# Three helices on a UTRA domain: a minibinder's interface, mutation by mutation

The target is a UTRA domain-containing protein from Streptomyces, and the binder is a 66-residue minibinder.

Target sequence: MTQATLIVPPLYVQDIFGLDDGDQVVMREWHVGRGSQRRGLHVAWYPVQFAALVPDLLSSDRTKVKSLLPKIIEATGRKPTHGRDDMHGRDADAREANYLGLRVGSPILAGAHRYWDDQGVIEYGEWCLPYRHVIGYEYEL

Starting binder sequence: LPVEYLINKDFDAILPDLPRAVRQIAKADLELAYEMYDYVKENKKDEKAKEFLKISKEQIEIVESQ

Backbone model:
């Protein structure tokens, strides 16, 4: 299920986007999974003005999620020049446990990413995965 | 055109606090705020459009006065 809306964000998201009190952002929330396996919960936020240029940002159509950043770049001319990914283990809250099919307080893998340019943050997102999930990186030396 | 993406959905559904949203957009991208105003003025004539134009002009003027 995909949910997309305008919302007054939590204070930490307000700070990430450099917003005034009461200002809104686009918020998108969705889960990823196949039947009872490999379920993830994701949330992403975008500057509100992007919704004026990229109507798909407010679409609940799941098939459009992967194309959003390219559409934003095309519509705004703003291409992220920097990104950061943070990952950690923590306990699931009630909402996360419900979406993931876990008990409240179950360990989860959680992460956040942000992409930005010299004008600010273009996308901020968070995700969480069941504790059994493995995240790996492969690289050459 | 970028502004045409705005009009594919109902304004009220996209901008639930219209005065704040217009002011916020104008602060972030004043040119975009003017493009939205002009597009609606040229292409929409219903009561929602009239309300948008009135509010948008007022909020843009507030931003410009700062």
């Amino acid at each position: 299920m995909t949910q997309a809306t305008l919302i007054v964000p939590p204070l930490y998201v307000q700070d990430i986007f450099g917003l005034d009190d009461g200002d809104q952002v686009v918020m998108r929330e969705w889960h990823v999974g196949r039947g009872s396996q490999r379920r993830g919960l994701h949330v992403a936020w975008y500057p509100v003005q992007f919704a004026a240029l990229v109507p798909d940002l407010l679409s609940s159509d799941r098939t459009k999620v992967k194309s959003l950043l390219p559409k934003i770049i095309e519509a705004t001319g703003r291409k992220p020049t920097h990104g950061r990914d943070d990952m950690h283990g923590r306990d699931a809250d009630a909402r996360e446990a419900n979406y993931l099919g876990l008990r409240v307080g179950s360990p989860i893998l959680a992460g956040a990413h942000r992409y930005w340019d010299d004008q600010g943050v273009i996308e901020y997102g968070e995700w969480c995965l069941p504790y059994r999930h493995v995240i790996g990186y492969e690289y050459e030396l | 055109l970028p502004v045409e993406y705005l009009i594919n959905k109902d304004f009220d559904a996209i901008l639930p606090d219209l005065p704040r949203a217009v002011r916020q957009i104008a602060k972030a991208d004043l040119e975009l705020a003017y493009e939205m105003y002009d597009y609606v003025k040229e292409n929409k004539k219903d009561e929602k459009a009239k309300e948008f134009l009135k509010i948008s002009k007022e909020q843009i003027e507030i931003v410009e006065s700062q």

Every structure and every binding effect described here was computed; none was measured.

## Helix 1 beside the start of helix 2

The first mutant carried two mutations: tyrosine 5 to glutamate and alanine 21 to leucine. In the starting design, Tyr5, on helix 1, lay against the target's Pro55, while Ala21, near the start of helix 2, had no steady contact with the target. The double mutant outperformed the starting design in silico, so both mutations were carried forward into the template. Glu5 still rested on Pro55, and Leu21 now reached the target's Leu6 and Val48. The binder's Arg20 lost a side-chain hydrogen bond to the backbone of Gly22, evidently a bearable cost. The new nonpolar contacts of Leu21 probably helped, but the two mutations were not separated here, so neither can be given the credit.

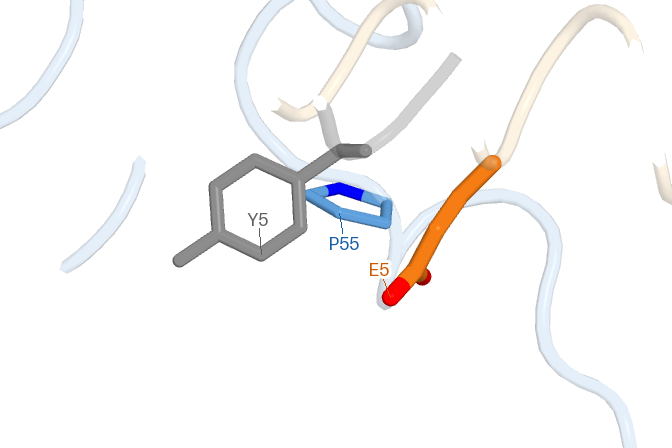
Tyrosine 5 to glutamate beside the target's Pro55, with the old side chain in gray, the new one in orange and the target's residues in blue. Each close-up shows one of several predicted models, with close polar atoms joined by dashes; a bond that most other predictions lack is treated as absent in the text.

## The faces of helix 2 and helix 3

The next mutation was glutamine 24 to tyrosine, in helix 2. Gln24 of the binder packed against the target's Asp23 and Val48, and its side chain hydrogen-bonded to the backbone of the target's own Gln24. The predicted effect was strongly negative, and the template kept its glutamine. The model could not place Tyr24 with any confidence, so its contacts can't be read. A likely reason is size: tyrosine is much bulkier than glutamine and may not fit where glutamine did.

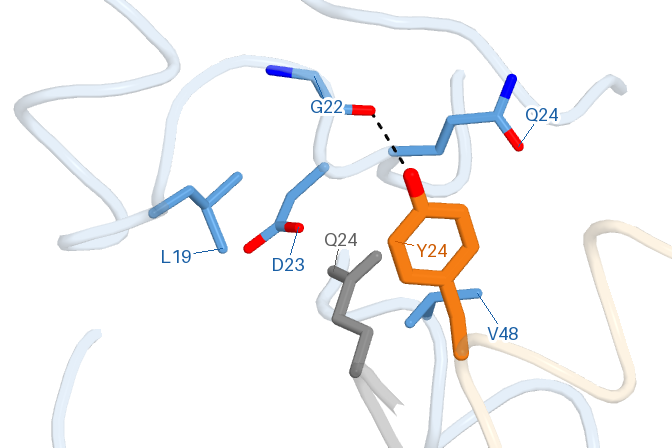
Glutamine 24 to tyrosine, near the target's Leu19, Gly22, Asp23, Gln24 and Val48.

One turn further along helix 2, alanine 28 was mutated to arginine. Ala28 made a small contact with the target's Gln49. The mutant was computed to be unfavorable compared with the template, and alanine stayed. Arg28 had no reliable position in the model. Arginine is long and charged where alanine is small and nonpolar, so crowding is a reasonable inference, though there is no dependable pose to confirm it.

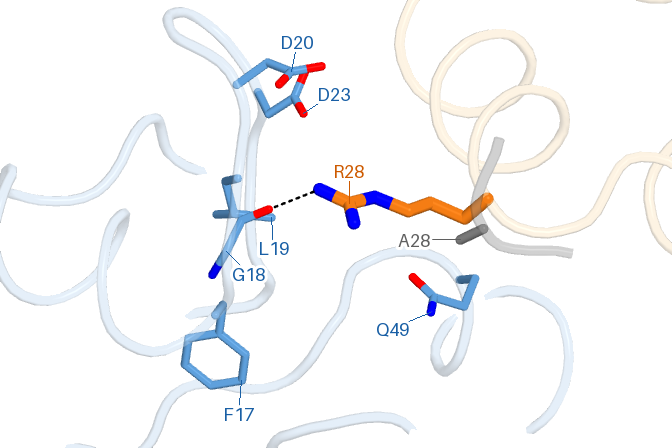
Alanine 28 to arginine, near target residues including Asp20, Asp23 and Gln49.

On helix 3, leucine 32 was mutated to aspartate. Leu32 sat against the target's Gln49, Ala52 and Leu53, a largely nonpolar patch. This mutation was predicted to be severely damaging, and the template went on with leucine. The placement of Asp32 was too uncertain to interpret. The probable reason is polarity: a negative charge is a poor partner for alanine and leucine side chains.

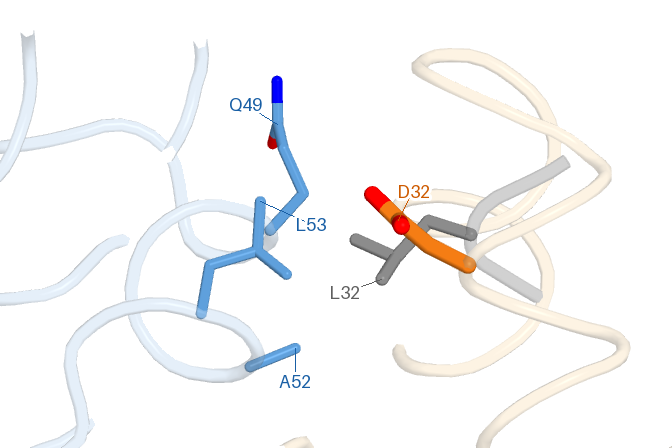
Leucine 32 to aspartate, near the target's Gln49, Ala52 and Leu53.

## Along helix 1

At the beginning of helix 1, valine 3 was mutated to leucine. Val3 touched the target through its main chain, with a backbone-to-backbone hydrogen bond to Ala52. The change was predicted to be tolerated, with the modelled interaction about as strong as before, and valine was retained. Leu3 had no steady contact with the target, and the hydrogen bond was no longer seen. Since its loss cost so little, that bond probably contributes little to the predicted binding.

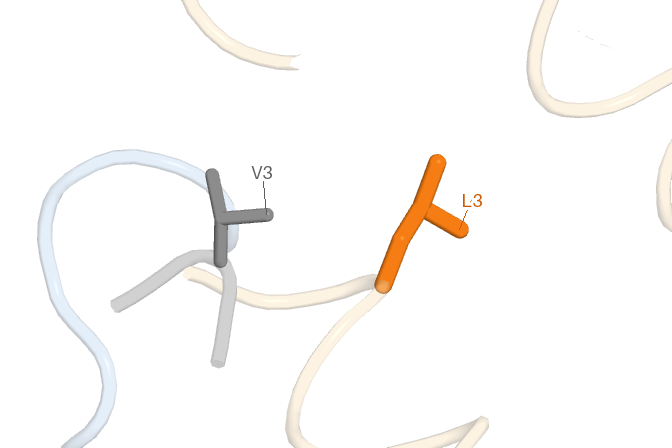
Valine 3 to leucine, with no target residue close enough to be drawn.

Further down the same helix, aspartate 10 was mutated to tyrosine. Asp10 sat at the edge of the interface, making only marginal contact with the target's Leu58. The modelled interaction became much stronger, and Tyr10 joined the template. The new side chain packed against the target's Pro55, Leu58 and Ser59. Arg20 also gained contact with the target's Asp23, while Glu5 came close to Asp56, a residue of like charge. The likeliest reason for the gain is that a large aromatic ring covers proline and leucine far better than a small charged group can.

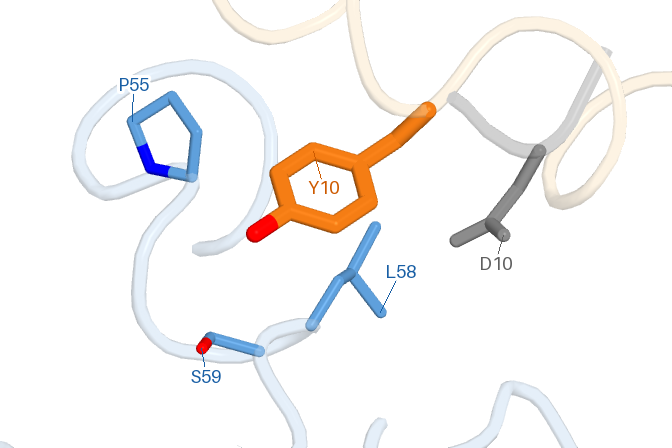
Aspartate 10 to tyrosine, beside the target's Pro55, Leu58 and Ser59.

Next to it, lysine 9 was mutated to methionine. In the template, Lys9 lay near the target's Lys64, two positive charges close together. Methionine would remove that repulsion, yet the mutant underperformed the template in silico, and lysine was kept. Met9 did pack on Leu58, and Leu6, Leu15 and Leu21 of the binder each picked up a contact. Against that, Pro2 and Tyr10 both lost their contact with Pro55. On balance, the contacts do not explain the weaker prediction.

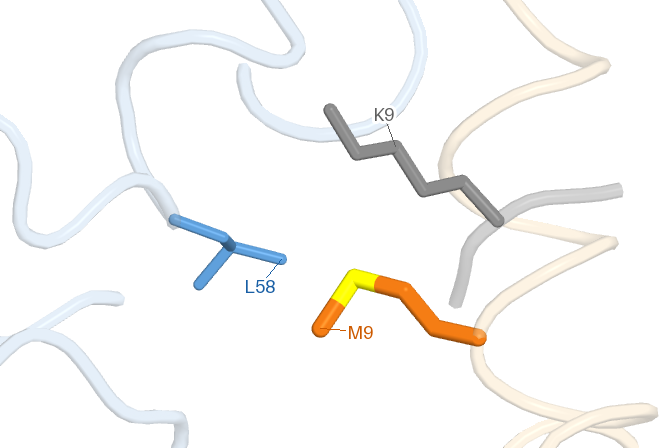
Lysine 9 to methionine, beside the target's Leu58.

## The loop and the start of helix 2

In the loop between helices 1 and 2, aspartate 17 was mutated to asparagine. Asp17 only grazed the target's Gln24. The predicted effect was positive, and Asn17 was carried forward. It now packed on Gln24, and its backbone formed a hydrogen bond to that residue. Asparagine is close to aspartate in size but has no charge, so part of the gain may come from removing a negative charge near the target's acidic stretch, which includes Asp21 and Asp23.

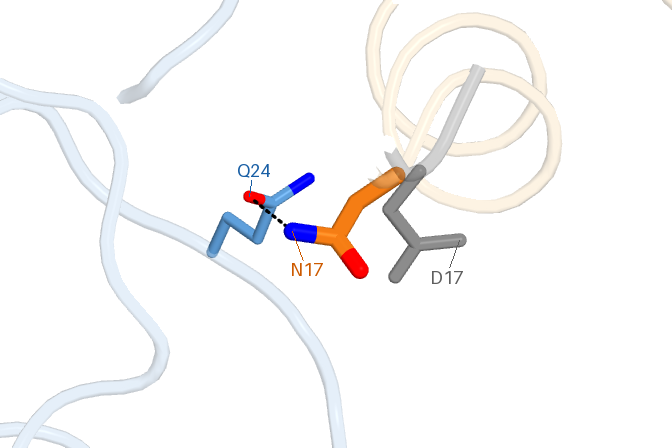
Aspartate 17 to asparagine, beside the target's Gln24.

At the start of helix 2, arginine 20 was mutated to lysine, which keeps the positive charge. Arg20 was a busy residue: its side chain hydrogen-bonded to the backbone of Asp21, packed on Gly22 and Asp23, and formed a salt bridge with Asp23. Even this conservative swap was computed to be unfavorable, and arginine stayed in the template. Lys20 kept only its packing on Gly22, and Asn17 lost its backbone hydrogen bond to Gln24. It appears that positive charge alone is not enough here, and that arginine's larger, multiply hydrogen-bonding side chain suits the site better.

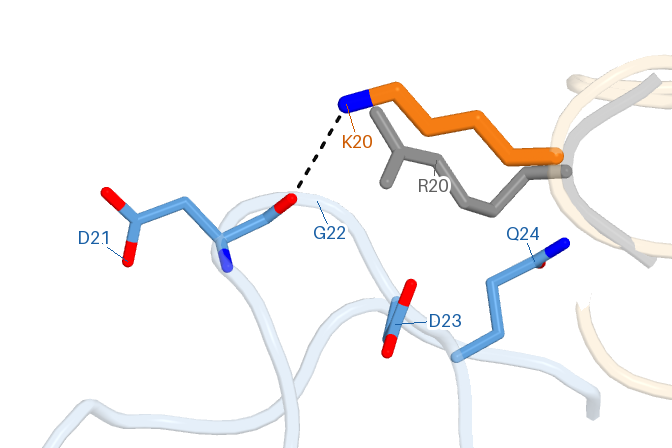
Arginine 20 to lysine, near the target's Asp21, Gly22, Asp23 and Gln24.

## Helix 1 near Asp56

Position 5 was then mutated from glutamate to lysine. In the template, Glu5 packed on Pro55 with its negative charge near that of the target's Asp56. The reversal of charge was computed to be neutral, and the template retained glutamate. Lys5 kept the contact with Pro55 and formed a salt bridge with Asp56, but it also came close to Lys64, another positive charge. The new attraction and the new repulsion may roughly cancel.

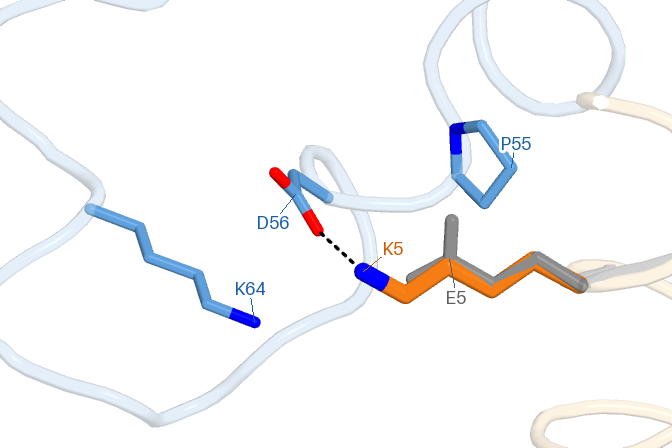
Glutamate 5 to lysine, near the target's Pro55, Asp56 and Lys64.

## The middle of helix 2

Isoleucine 25 was mutated to arginine. Ile25 packed on the target's Gln49. The modelled interaction became far weaker, and isoleucine stayed. Arg25 could not be placed with confidence. As a cautious inference, a long, charged side chain does not replace a compact nonpolar one at this spot.

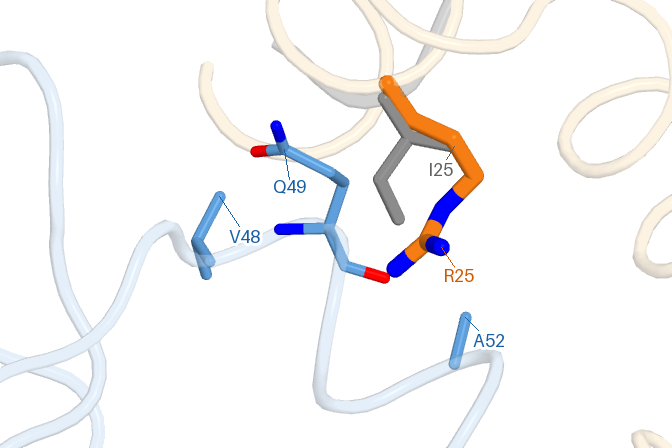
Isoleucine 25 to arginine, near the target's Val48, Gln49 and Ala52.

Two positions on, lysine 27 was mutated to leucine. Lys27 had only a fleeting contact with the target's Asp20 in the template, although the two had formed a salt bridge in the starting design. The mutation was predicted to be highly damaging, and lysine was kept. Leu27 made no steady contact with the target. Losing a positive charge near an aspartate fits the direction of the effect, but so slight a contact does not account for its size.

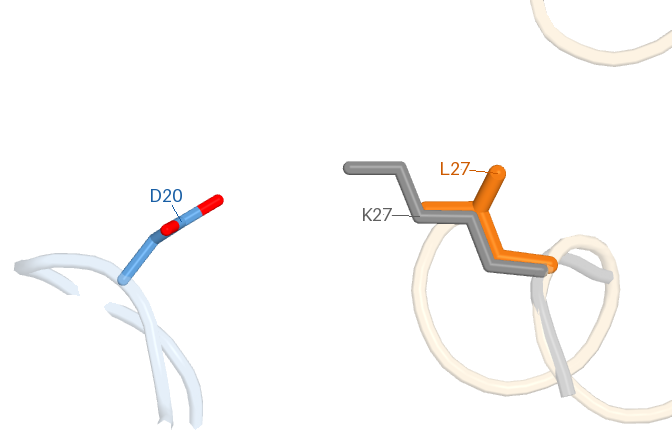
Lysine 27 to leucine, near the target's Asp20.

## Pairs of positions across the helices

The following mutant combined tyrosine 10 to aspartate with arginine 20 to proline. The first restored the starting residue where Tyr10 covered Pro55, Leu58 and Ser59; the second replaced the arginine that bonded to Asp21 and Asp23. The double mutant fell far below the template in silico, and neither mutation was kept. Neither new residue had a dependable position. Both sets of contacts depended on side chains that the replacements lack, so a large loss is unsurprising, but the pair does not show how it divides between them.

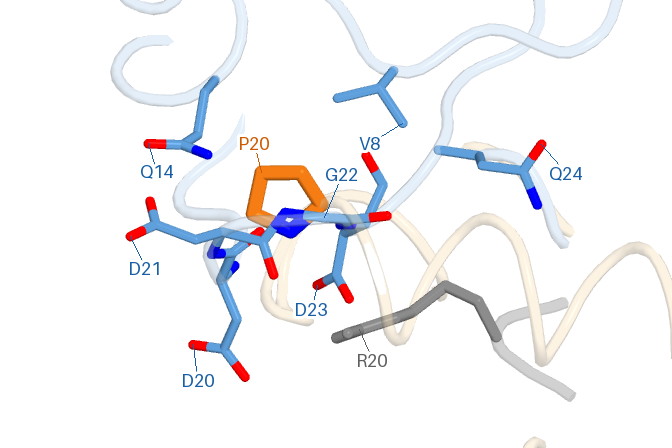
Arginine 20 to proline, near target residues including Asp21, Gly22 and Asp23.

Another double mutant joined glutamate 5 to lysine with alanine 28 to isoleucine. Glu5 lay on Pro55 near Asp56, and Ala28 lay on Gln49. The pair was computed to be unfavorable, and the template was unchanged. Lys5 again formed a salt bridge with Asp56, and Ile28 still packed on Gln49. Because lysine 5 alone had been neutral, suspicion falls on isoleucine 28, perhaps because it is bulkier than alanine, although the contacts themselves show no clear fault.

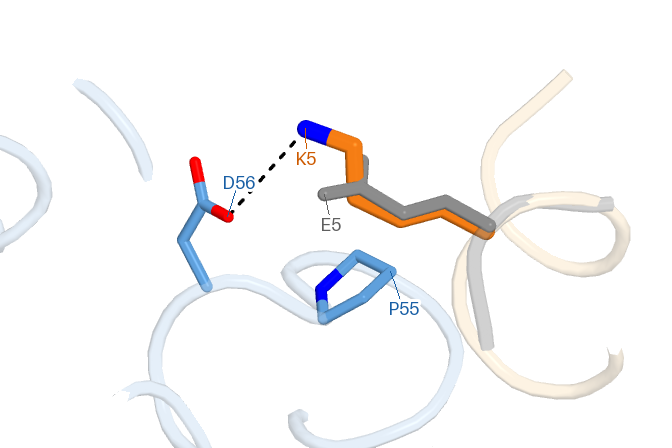
Glutamate 5 to lysine, beside the target's Pro55 and Asp56.

Arginine 20 to glutamine was then paired with leucine 32 to alanine. Arg20 still had its hydrogen bond, its packing and its salt bridge with Asp23, while Leu32 covered Ala52 and Leu53. The modelled interaction was much weaker, and both original residues stayed. Gln20 kept its contact with Gly22 and hydrogen-bonded to Asp23, but without a positive charge it could not form the salt bridge. Ala32 just brushed Ala52, as expected of so short a side chain. Either loss could matter, and this mutant does not separate them.

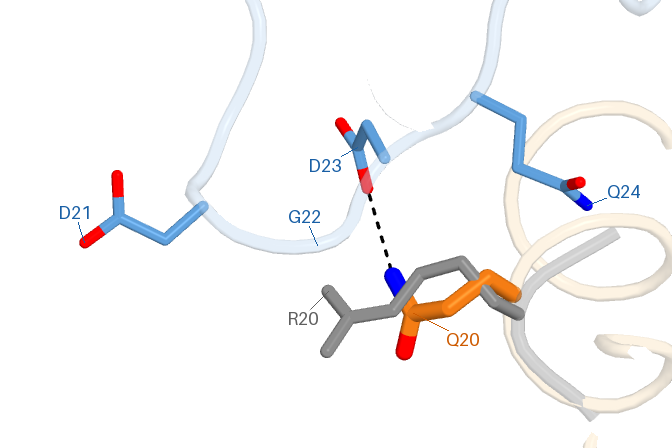
Arginine 20 to glutamine, near the target's Asp21, Gly22, Asp23 and Gln24.

## The start of helix 1

Glutamate 5 was next mutated to leucine, by itself. The glutamate rested on Pro55, close to the like charge of Asp56. Leucine removes that repulsion, but the predicted effect was negative, and glutamate was retained. Leu5 still packed on Pro55, and the neighboring Leu6 gained a contact with the same proline. The contacts therefore do not explain the loss. One possibility is that a nonpolar side chain is poorly suited to a spot bordered by the charge of Asp56.

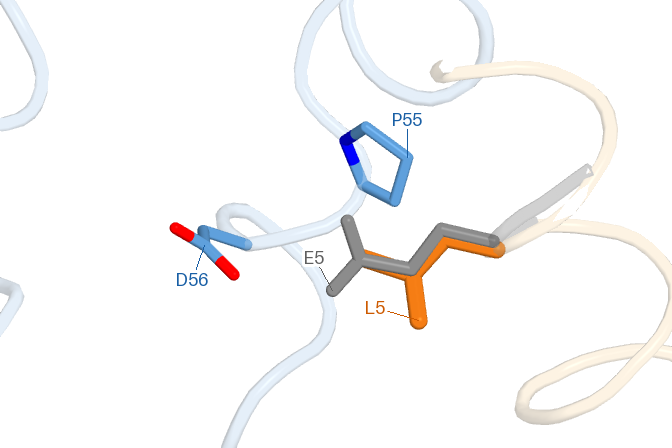
Glutamate 5 to leucine, near the target's Pro55 and Asp56.

A further mutant combined valine 3 to lysine with glutamate 5 to alanine. Val3 now made only slight contact with Ala52, and Glu5 was placed as before. The pair was predicted to be severely damaging, and the template kept both of its residues. Lys3 formed a backbone-to-backbone hydrogen bond with Ala52, and Ala5 still touched Pro55. Elsewhere, Pro2 lost Pro55, Tyr10 lost Ser59, and Asn17 lost its hydrogen bond to Gln24, although Tyr10 and Met36 each gained a contact. These scattered losses may contribute, but they can't be assigned to one mutation or the other.

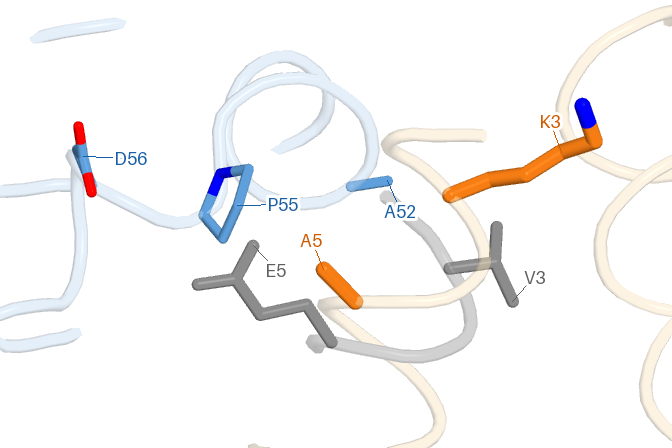
Valine 3 to lysine and glutamate 5 to alanine, near the target's Ala52, Pro55 and Asp56.

## The loop together with helix 2

Asparagine 17 to threonine was combined with glutamine 24 to tyrosine. Asn17 packed on the target's Gln24 and held it with a backbone hydrogen bond; the binder's Gln24 packed on Asp23, Gln24 and Val48 and hydrogen-bonded to the backbone of the target's Gln24. The double mutant was computed to be highly unfavorable, and neither mutation was adopted. The model was unsure of both new side chains. Tyrosine 24 alone had already been very damaging, so it may account for much of the loss, while the effect of threonine 17 remains unknown.

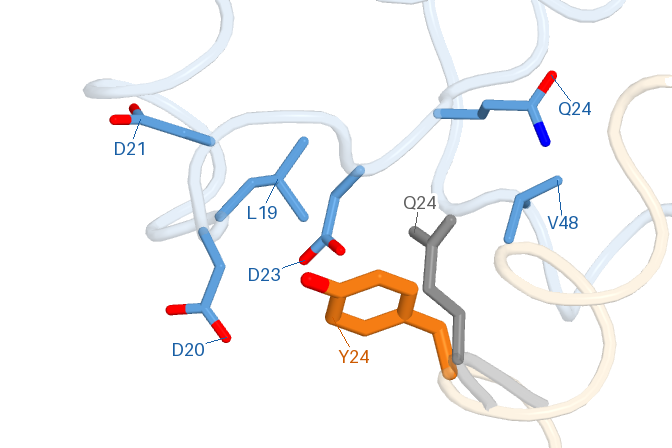
Glutamine 24 to tyrosine, near target residues including Asp23, Gln24 and Val48.

## The final complex

The overall best design was therefore the template as it stood after aspartate 17 to asparagine. It carries glutamate 5, tyrosine 10, asparagine 17 and leucine 21, and its predicted binding is far stronger than that of the starting design.

Final binder sequence: LPVEELINKYFDAILPNLPRLVRQIAKADLELAYEMYDYVKENKKDEKAKEFLKISKEQIEIVESQ

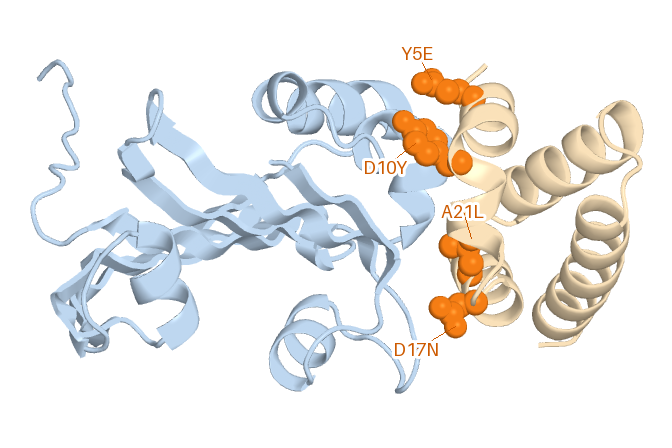
The whole final complex, with the target in pale blue, the binder in pale orange and the side chains that differ from the start as orange spheres.

## What this target wants from a binder

The predictions favor a binder that covers the target's nonpolar surface and also answers its acidic loop. On helix 1, position 10 calls for a large aromatic side chain over Pro55 and Leu58; tyrosine there gave the clearest large gain. Position 5 accepts either charge, with glutamate and lysine about equal, while leucine was worse. Position 3 tolerates leucine, and lysine there was seen only alongside another mutation.

Around the acidic loop, position 20 favors arginine, which combines charge with hydrogen bonding; lysine fell short even though it kept the charge. Asparagine suits position 17 better than aspartate does. Lysine is also favored at position 27, for reasons the contacts only partly reveal.

On the rest of helix 2, glutamine 24 is best left alone, since tyrosine was very damaging there. Position 25 favors isoleucine over arginine, and position 28 favors small alanine over arginine and probably over isoleucine. Leucine at position 21 came in with a favorable pair, so its own share is unproven. On helix 3, position 32 favors leucine against Ala52 and Leu53; aspartate was very damaging, and alanine was part of a poor pair.

What to avoid, then, is charge placed against the nonpolar patch, bulk where a small or closely fitted residue already sits, and the loss of arginine's bonds to the acidic loop. An added contact is also no guarantee of a better prediction, as methionine 9 showed.